# Side-chain substitutions in a minibinder against a DUF3013 protein

The target was a DUF3013 domain-containing protein from Ligilactobacillus, possibly a single domain of it, and the binder was a 64-residue minibinder.

Target sequence: MKKQSLIDYLDDGVQNLDFDGTLAWNWLKHERAFELEMEFYVENQNGHKIIDLDDTESVEPIITFDDAILLYDQTKPFDFDQEDYLVTLGFNGKKGWTKGKTDAFLDVLQDTLDNGESDLLDFVSDDSIQTFNLKWDEVEFQKQLEARKDETQQLNYPKF

Starting binder sequence: VHEGLFNVERRAERRAEGGDANYIHGLIVAADLTPEEIEEIKAEKREENREVLEEQQRAQEEAQ

Backbone model:
């Protein structure tokens, strides 16, 4: 049986998700945190000018929509801006997460990506839709946590 | 940790360096709106973020 850390389990998990874009982990060693970067690619067939959260404008024929999720060590918090992330989730130092919490995260993430792809397509194809952003369903995440409370295997944070 | 996990720089640092202008971060708004309308939409996004954080805090308190 292969020993798995939290990030190894998560990396395997995101690789198995059904998503047409790009998912990539960034490891913030000094902060004891991981960032999941999510990239969606969509054709801006009508050439509409768009603006993002930071006032970056684009008229490019291919748009890369970018968002991220932060996983951080609650026992050593660092200064980050919540607005940089779709959601931020804590772990308790080296203990990491349970398998149940990690599986719940992956389930809700799959839904987030599915809904995101659908909503992004709607935005680019329907002129009456004026905005797009990803939505994290925290209520569903809490339901999944409860449903998986018996999955108690610890997936530890990698050694440092 | 494996080299295939990007362990080199924070996303925020890459953005601050004036990275790839093709990247659209966090929210897309049609640019034909007025500046006031754009700011209202950004405020709605911030409210959504706050609601997620509040739900996390509520759930964590109930689990203790």
């Amino acid at each position: 049986m292969k020993k798995q850390s939290l990030i190894d389990y998560l990396d395997d998990g995101v690789q198995n998700l059904d998503f047409d874009g790009t998912l990539a982990w960034n490891w913030l060693k000094h902060e004891r945190a991981f960032e999941l970067e999510m990239e969606f690619y969509v054709e801006n067939q009508n050439g509409h000018k768009i603006i993002d959260l930071d006032d970056t404008e684009s008229v490019e024929p291919i748009i890369t929509f970018d968002d991220a999720i932060l996983l951080y060590d609650q026992t050593k918090p660092f200064d980050f801006d919540q607005e940089d992330y779709l959601v931020t989730l804590g772990f308790n130092g080296k203990k990491g997460w349970t398998k149940g919490k990690t599986d719940a995260f992956l389930d809700v993430l799959q839904d987030t990506l599915d809904n995101g792809e659908s909503d992004l397509l709607d935005f680019v194809s329907d002129d009456s839709i004026q905005t797009f952003n990803l939505k994290w369903d925290e209520v569903e995440f809490q339901k999944q946590l409860e449903a998986r409370k018996d999955e108690t295997q610890q997936l530890n944070y990698p050694k440092f | 940790v494996h080299e295939g996990l990007f362990n080199v720089e924070r996303r925020a640092e890459r953005r601050a360096e004036g990275g790839d202008a093709n990247y659209i971060h966090g929210l897309i708004v049609a640019a034909d709106l007025t500046p006031e309308e754009i700011e209202e939409i950004k405020a709605e996004k911030r409210e959504e973020n706050r609601e997620v954080l509040e739900e996390q805090q509520r759930a964590q308190e109930e689990a203790q």

The site centred on the target's strands, where hydrophobic Ile50, Ile63 and Phe65 lay alongside acidic Asp52 and Asp66. The binder met this surface with two short strands and their adjoining loops. Its first helix faced target Glu37, Asp54 and Asp84, while its second ran past target Asn133 towards Glu138 and Gln142. All structures and binding outcomes described here were computed, not measured.

Each mutant was made from, and compared with, the current lead, meaning the best design up to that point. The starting binder was the first lead.

## The binder's strands

The first mutant combined Y23R and V52Q, and its predicted affinity was lower than that of the current lead. Binder Tyr23, in the first strand, had rested against target Thr64, while Val52 in the binder's second helix had touched target Glu138. Both substitutions made the surface more polar, but the mutant could not be placed reliably on the target, and their effects could not be separated.

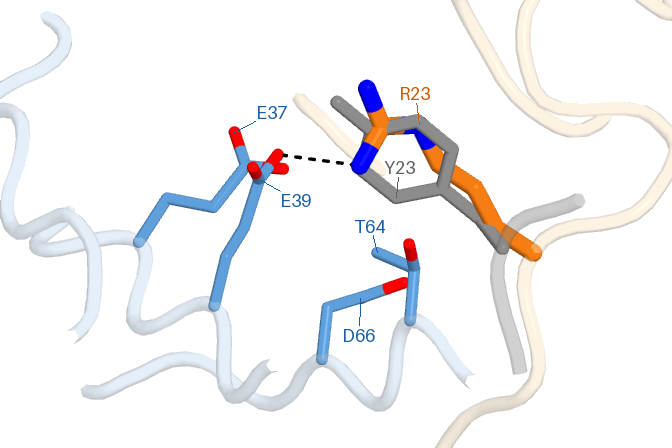
Y23R near target Glu37, Glu39, Thr64 and Asp66, with the old side chain in grey, the new one in orange and target residues in blue. Dashes in these pictures mark polar contacts in a single prediction; only those that persist from model to model count as bonds in the text.

With I28Y, interaction with the target was predicted to be disfavoured. Ile28, in the binder's second strand, had nestled among target Ile50, Phe65, Phe123 and Phe132, pairing its backbone with the last of these. No dependable complex emerged with tyrosine, which was probably too bulky for this hydrophobic pocket and may have lacked a partner for its hydroxyl group.

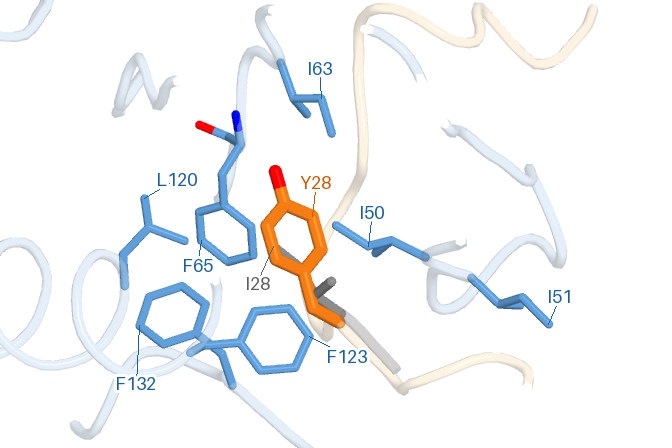
I28Y among target Ile50, Phe65, Phe123 and Phe132.

## The flanking helices

Following E55K and Q56N in the second helix, the target was expected to be bound less well than by the current lead. Binder Glu55 had lain against target Glu138 and Val139, and binder Gln56 had touched that same glutamate while hydrogen-bonding to the backbone of target Thr88. The shorter asparagine may have fallen short of this bond, although the mutant's position was uncertain and either substitution could have been responsible.

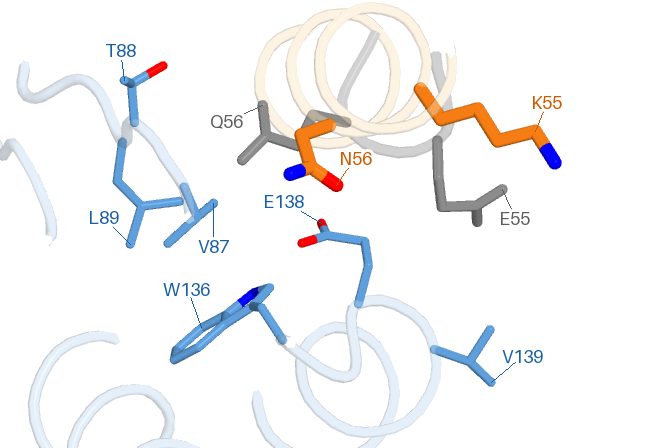
E55K and Q56N beside target Thr88, Glu138 and Val139.

The R11Q mutant's affinity was estimated to be lower than that of the current lead. From the first helix, binder Arg11 had contacted target Glu37 and Ala68, formed a salt bridge with target Asp66 and hydrogen-bonded to the backbone of target Asp84. Glutamine gave no trustworthy binding mode. Being shorter and neutral, it presumably suited this acidic patch less well.

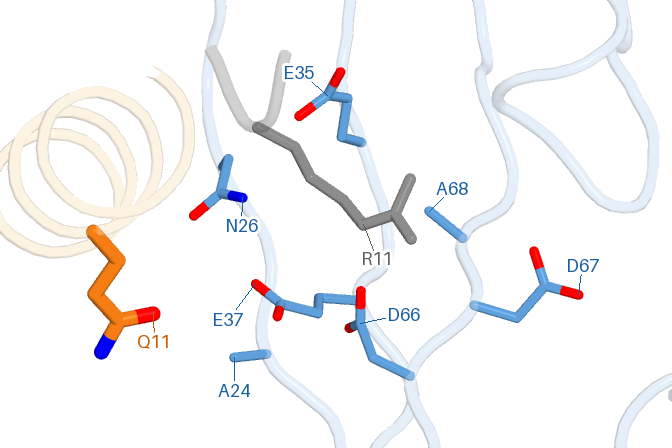
R11Q, laid onto the earlier design's pose, near target Glu37, Asp66 and Ala68.

The binder was next modified by K45E, and its predicted affinity fell. Lys45, in the binder's second helix, had leaned on target Asn133. The mutant's contacts could not be established, but reversing a positive charge was plausibly unhelpful against so acidic a target.

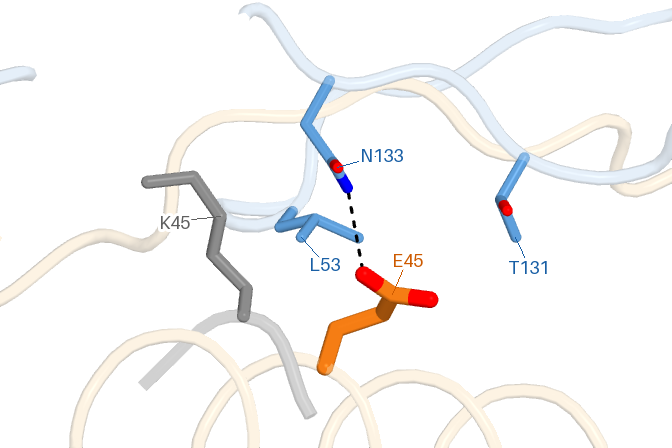
K45E beside target Leu53, Thr131 and Asn133.

## The first strand and the edges of the site

The substitution I24M raised the predicted affinity relative to the current lead. In the first strand, binder Ile24 had contacted target Ile50, Asp52, Ser58, Ile63 and Phe65. Methionine exchanged the Phe65 contact for one with target Thr56, keeping the others and the backbone hydrogen bonds to target Thr64 and Asp66. Binder Ala21 also settled against target Ser58. A longer, unbranched side chain may have followed this groove more easily, and I24M was carried forward.

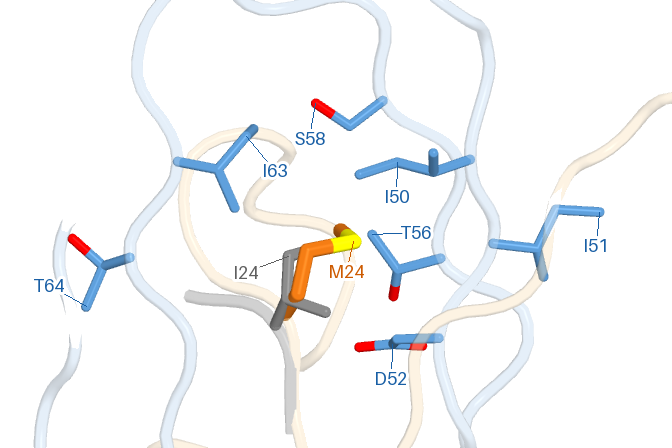
I24M among target Ile50, Asp52, Thr56, Ser58 and Ile63.

With A21K and R46K, binding was disfavoured in the model. In the loop before the first strand, binder Lys21 kept alanine's backbone hydrogen bond to target Ser58 but lost the close packing there. In the second helix, binder Lys46 only grazed target Glu83, against which arginine had rested. The salt bridge from binder Arg15 to target Asp84 and a hydrogen bond from binder His25 to target Asp66 also disappeared, suggesting a wider loosening.

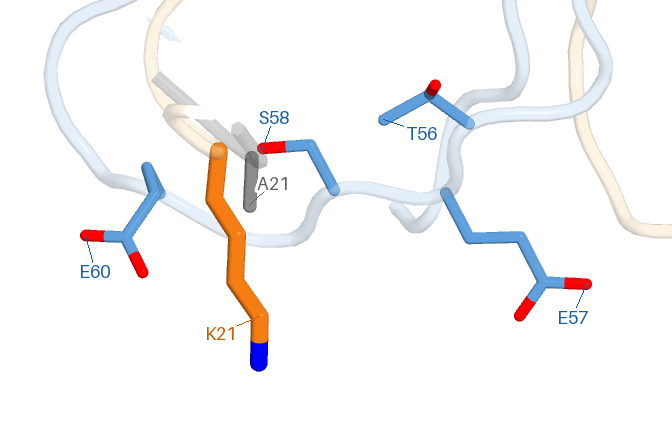
A21K near target Thr56, Glu57, Ser58 and Glu60.

Following F6T and N49V, the target was predicted to be bound better than by the current lead. In the binder's N-terminal loop, Phe6 had only brushed target Trp25, whereas threonine sat against target Leu28. In its second helix, Val49 replaced asparagine's glancing contacts with packing against target Gln82. Binder Val1 gained contacts with target Ile7 and Asp11, and binder His2 paired its backbone with target Trp25. These gains apparently outweighed the loss of salt bridges from binder Arg11 to target Glu35 and Asp66. Both substitutions were retained, though neither could be credited alone.

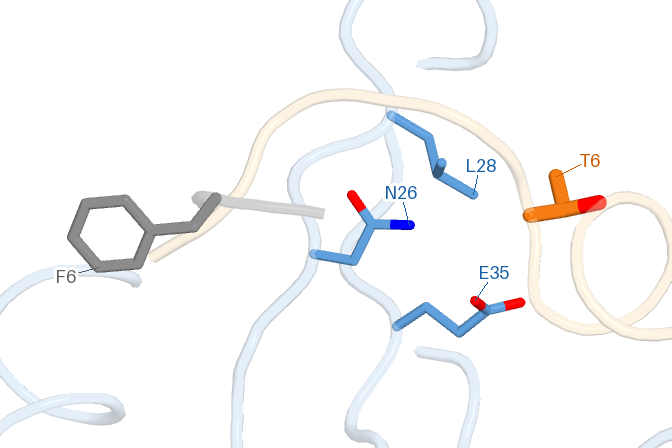
F6T near target Asn26, Leu28 and Glu35, with the old binder laid onto the new pose.

The N22R mutant's affinity was estimated to be higher than that of the current lead. Just before the first strand, arginine preserved the backbone pairing with target Thr64 but gave up asparagine's contact with target Glu60. Elsewhere, binder Arg15 and Ala21 gained packing against target Asp54 and Ser58, respectively. The new side chain formed no salt bridge, so any direct benefit may have come from longer-range attraction to the acidic surface. This mutant became the current lead.

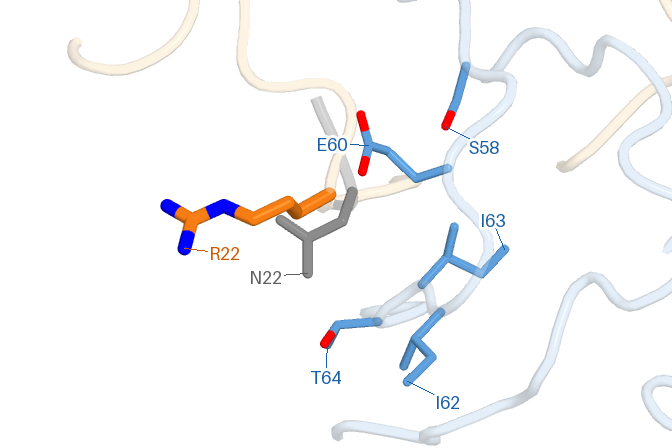
N22R beside target Ser58, Glu60 and Thr64.

## The central strands and neighbouring loops

When the binder was modified by L33M, its computed affinity fell. Both side chains, in the loop after the second strand, touched target Gln130. Binder Arg15 lost its packing against target Asp54, while binder His25 and Val29 gained contacts, so the structure offered no clear explanation.

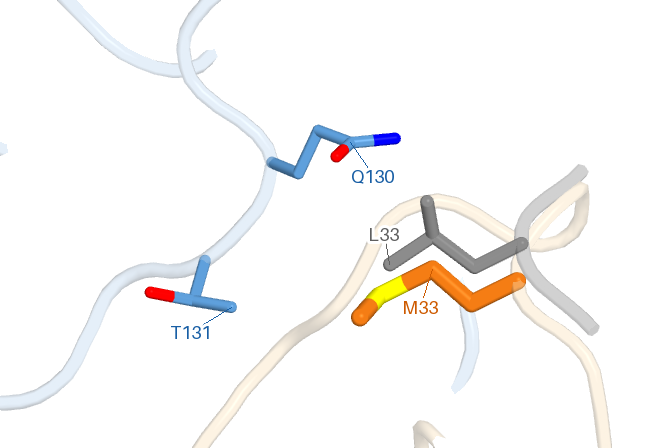
L33M beside target Gln130 and Thr131.

Together, N7P and M24Y lowered the predicted affinity relative to the current lead. Binder Asn7, in the first helix, had hydrogen-bonded to target Asp66 and, through its own backbone, to target Glu35. Proline, which cannot donate hydrogen bonds, merely lay against target Glu35 and Tyr85. Binder Tyr24 kept the strand pairing and added a hydrogen bond to target Ser58, but lost contact with target Thr56. Either substitution might have carried the cost.

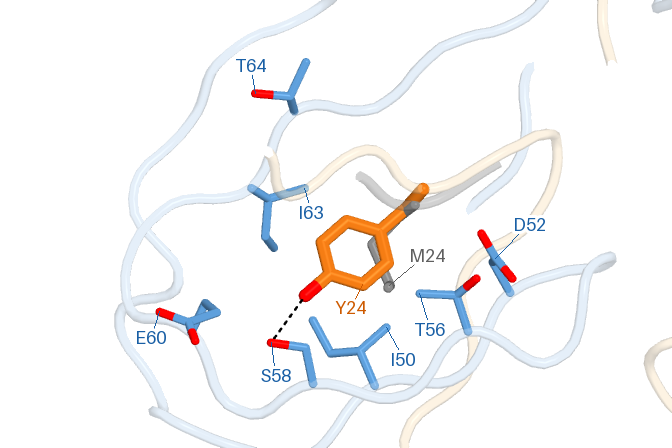
M24Y among target Ile50, Asp52, Thr56, Ser58 and Ile63.

With L27V, the modelled strength of the interaction was essentially unaffected. In the loop between the binder's strands, valine touched target Leu53 and Asn133 as leucine had, although the backbone pairing with the former was lost. A smaller aliphatic group thus seemed sufficient, but offered no advantage, and the current lead kept leucine.

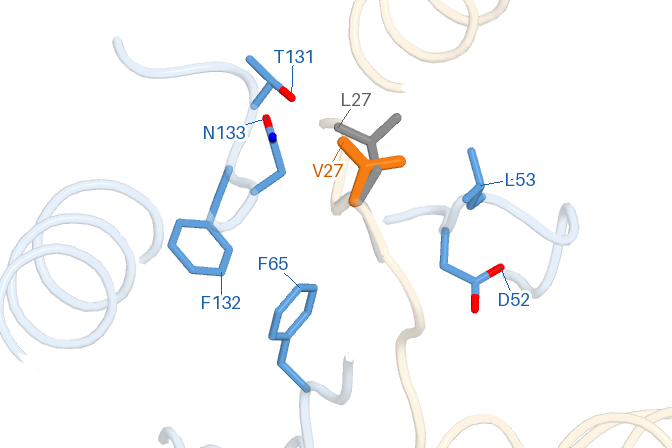
L27V near target Leu53, Phe132 and Asn133.

Following V29F, the target was expected to be bound far less well than by the current lead. Binder Val29 had paired the second strand with the backbone of target Ile51. Phenylalanine lost that pairing and instead met target His48, Phe123, Asp127 and Gln130 as the binder shifted. The large ring probably could not fit the original arrangement, and its new contacts apparently did not compensate.

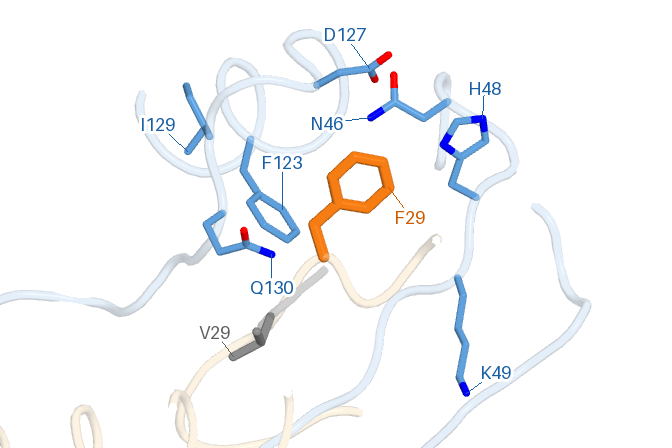
V29F among target His48, Phe123, Asp127 and Gln130.

For the mutant carrying H25L and R46M, affinity was estimated to be far below that of the current lead. Binder His25, in the first strand, had made hydrogen bonds with target Asp52, Leu53 and Asp66, using both backbone and side chain. Leucine offered only nonpolar contact with target Leu53, which binder Met46 also touched in place of target Glu83. The lost polar network was a plausible cause, but H25L was not tested alone.

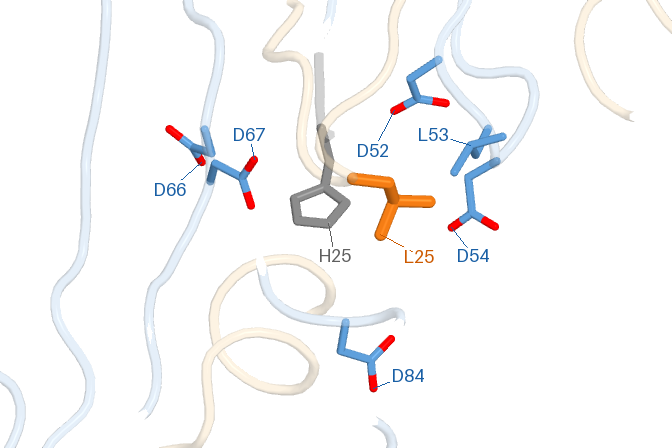
H25L near target Asp52, Leu53 and Asp66.

The binder was then modified by G26T, and its predicted affinity fell sharply. Binder Gly26, just after the first strand, had paired with the backbone of target Asp66. Threonine instead lay against target Leu53, the binder moved, and its Arg22 and Tyr23 lost their contacts with target Thr64. Glycine, lacking a side chain, probably allowed a close approach or backbone conformation that threonine could not.

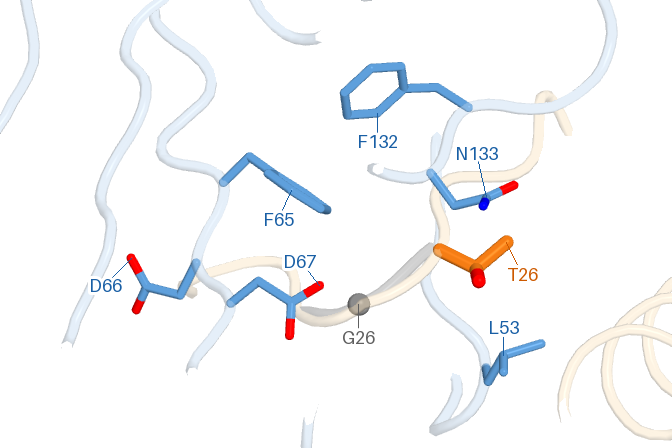
G26T beside target Leu53, Phe65 and Asp66.

On its own, Y23R greatly lowered the predicted affinity relative to the current lead. The binder's tyrosine had covered target Thr64, whereas arginine yielded no reliable complex, as when it had accompanied V52Q. The aromatic ring may have supported the first strand in a way that a flexible, charged chain could not, even near acidic residues.

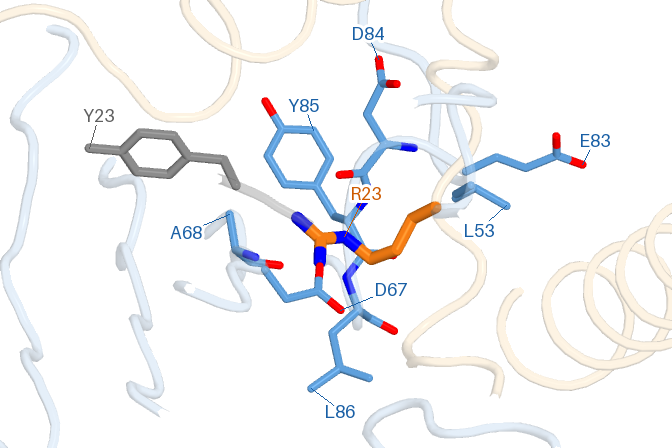
Y23R, laid onto the earlier design's pose, with target Leu53, Asp67, Asp84 and Tyr85.

With A31I, interaction with the target was predicted to be disfavoured. Binder Ala31, just beyond the second strand, had fitted against target Lys49, Ile50 and Ile51. Isoleucine kept the backbone pairing with target Lys49 but traded contact with target Ile50 for Glu57, suggesting that the larger group was pushed towards a less suitable, charged neighbour.

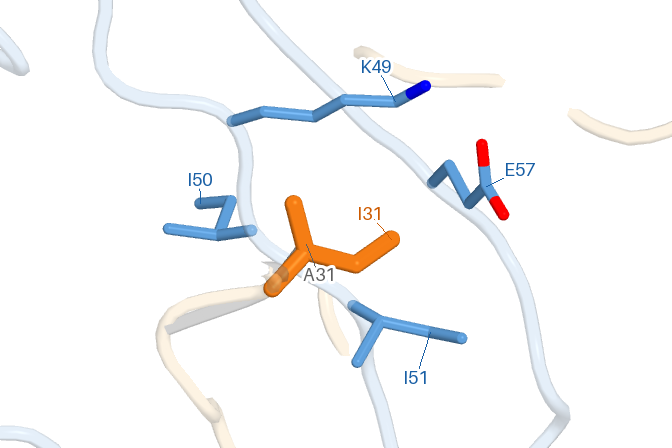
A31I beside target Lys49, Ile50, Ile51 and Glu57.

## The groove and the polar contacts of the helices

Following M24I and Q56R, the target was predicted to be bound far less well than by the current lead. The first substitution removed the methionine that had reached target Thr56, and the second replaced the glutamine bonded to the backbone of target Thr88. The mutant's placement was unresolved. Isoleucine had already proved less favourable in the predictions, and arginine may have added a penalty of its own.

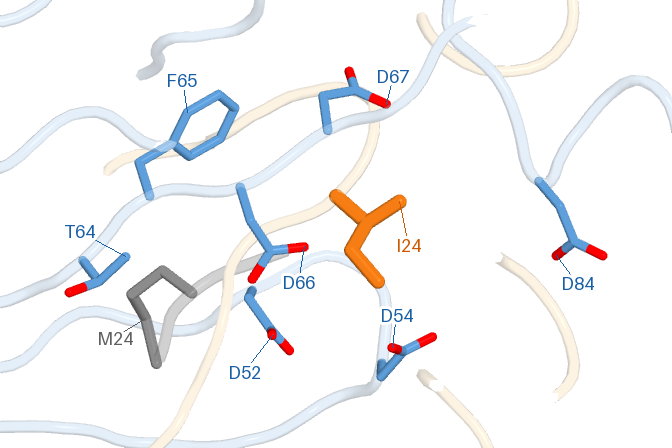
M24I, laid onto the earlier design's pose, with target Asp52, Thr64, Phe65 and Asp66.

The R14K mutant's affinity was estimated to be lower than that of the current lead. Binder Arg14, in the first helix, had formed a salt bridge with target Asp66, whereas lysine paired with target Glu39. Binder Arg15 also lost its packing against target Asp54, though it gained a bridge to target Asp52. Since charge was conserved, arginine's reach and broad guanidinium group probably mattered.

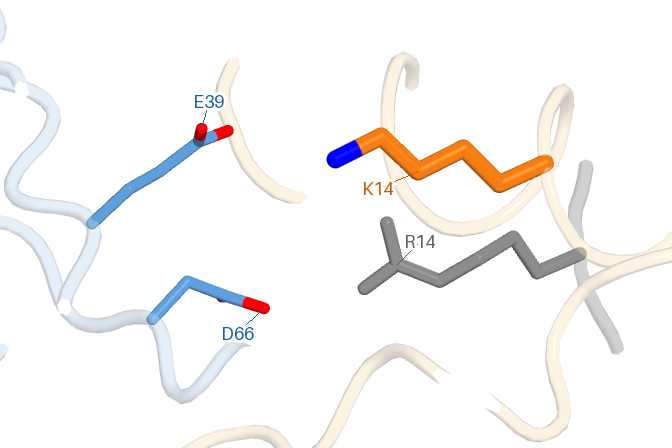
R14K with target Glu39 and Asp66.

## The interface as a whole

The best design carried F6T, N22R, I24M and N49V, and was predicted to bind far better than the starting binder, in a confidently modelled complex.

Final binder sequence: VHEGLTNVERRAERRAEGGDARYMHGLIVAADLTPEEIEEIKAEKREEVREVLEEQQRAQEEAQ

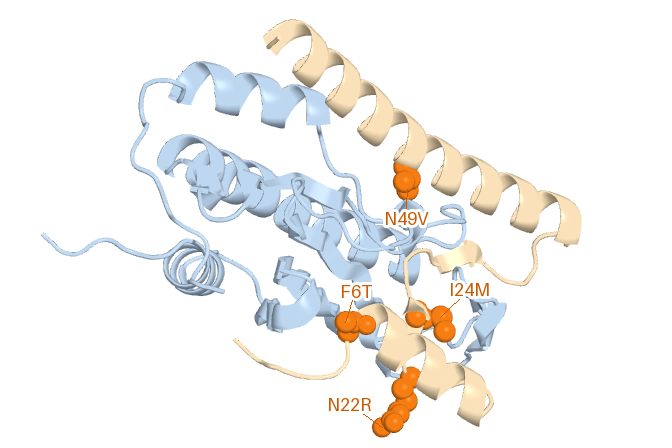
The whole final complex, with the target in pale blue, the binder in pale orange and side chains that differ from the start as orange spheres.

The predictions favoured a binder whose central segment paired its backbone with the target around Lys49 to Leu53, Thr64 to Asp66 and Gln130 to Phe132. Within that binder segment, they preferred aromatic Tyr23, flexible hydrophobic Met24 and aliphatic Ile28, with glycine at position 26 and compact side chains at 29 and 31. Position 27 accepted leucine or valine, while 33 did better with leucine than methionine.

Around this core, the acidic target favoured arginine at binder positions 11, 14 and 22. Support for the binder's hydrogen-bonding Asn7, His25 and Gln56, and for its Thr6, Arg46 and Val49, came only from paired substitutions and was less certain. The predictions argued against added bulk at binder positions 26, 28, 29 and 31, a negative charge at 45, and trading the aromatic ring at 23 for a positive charge.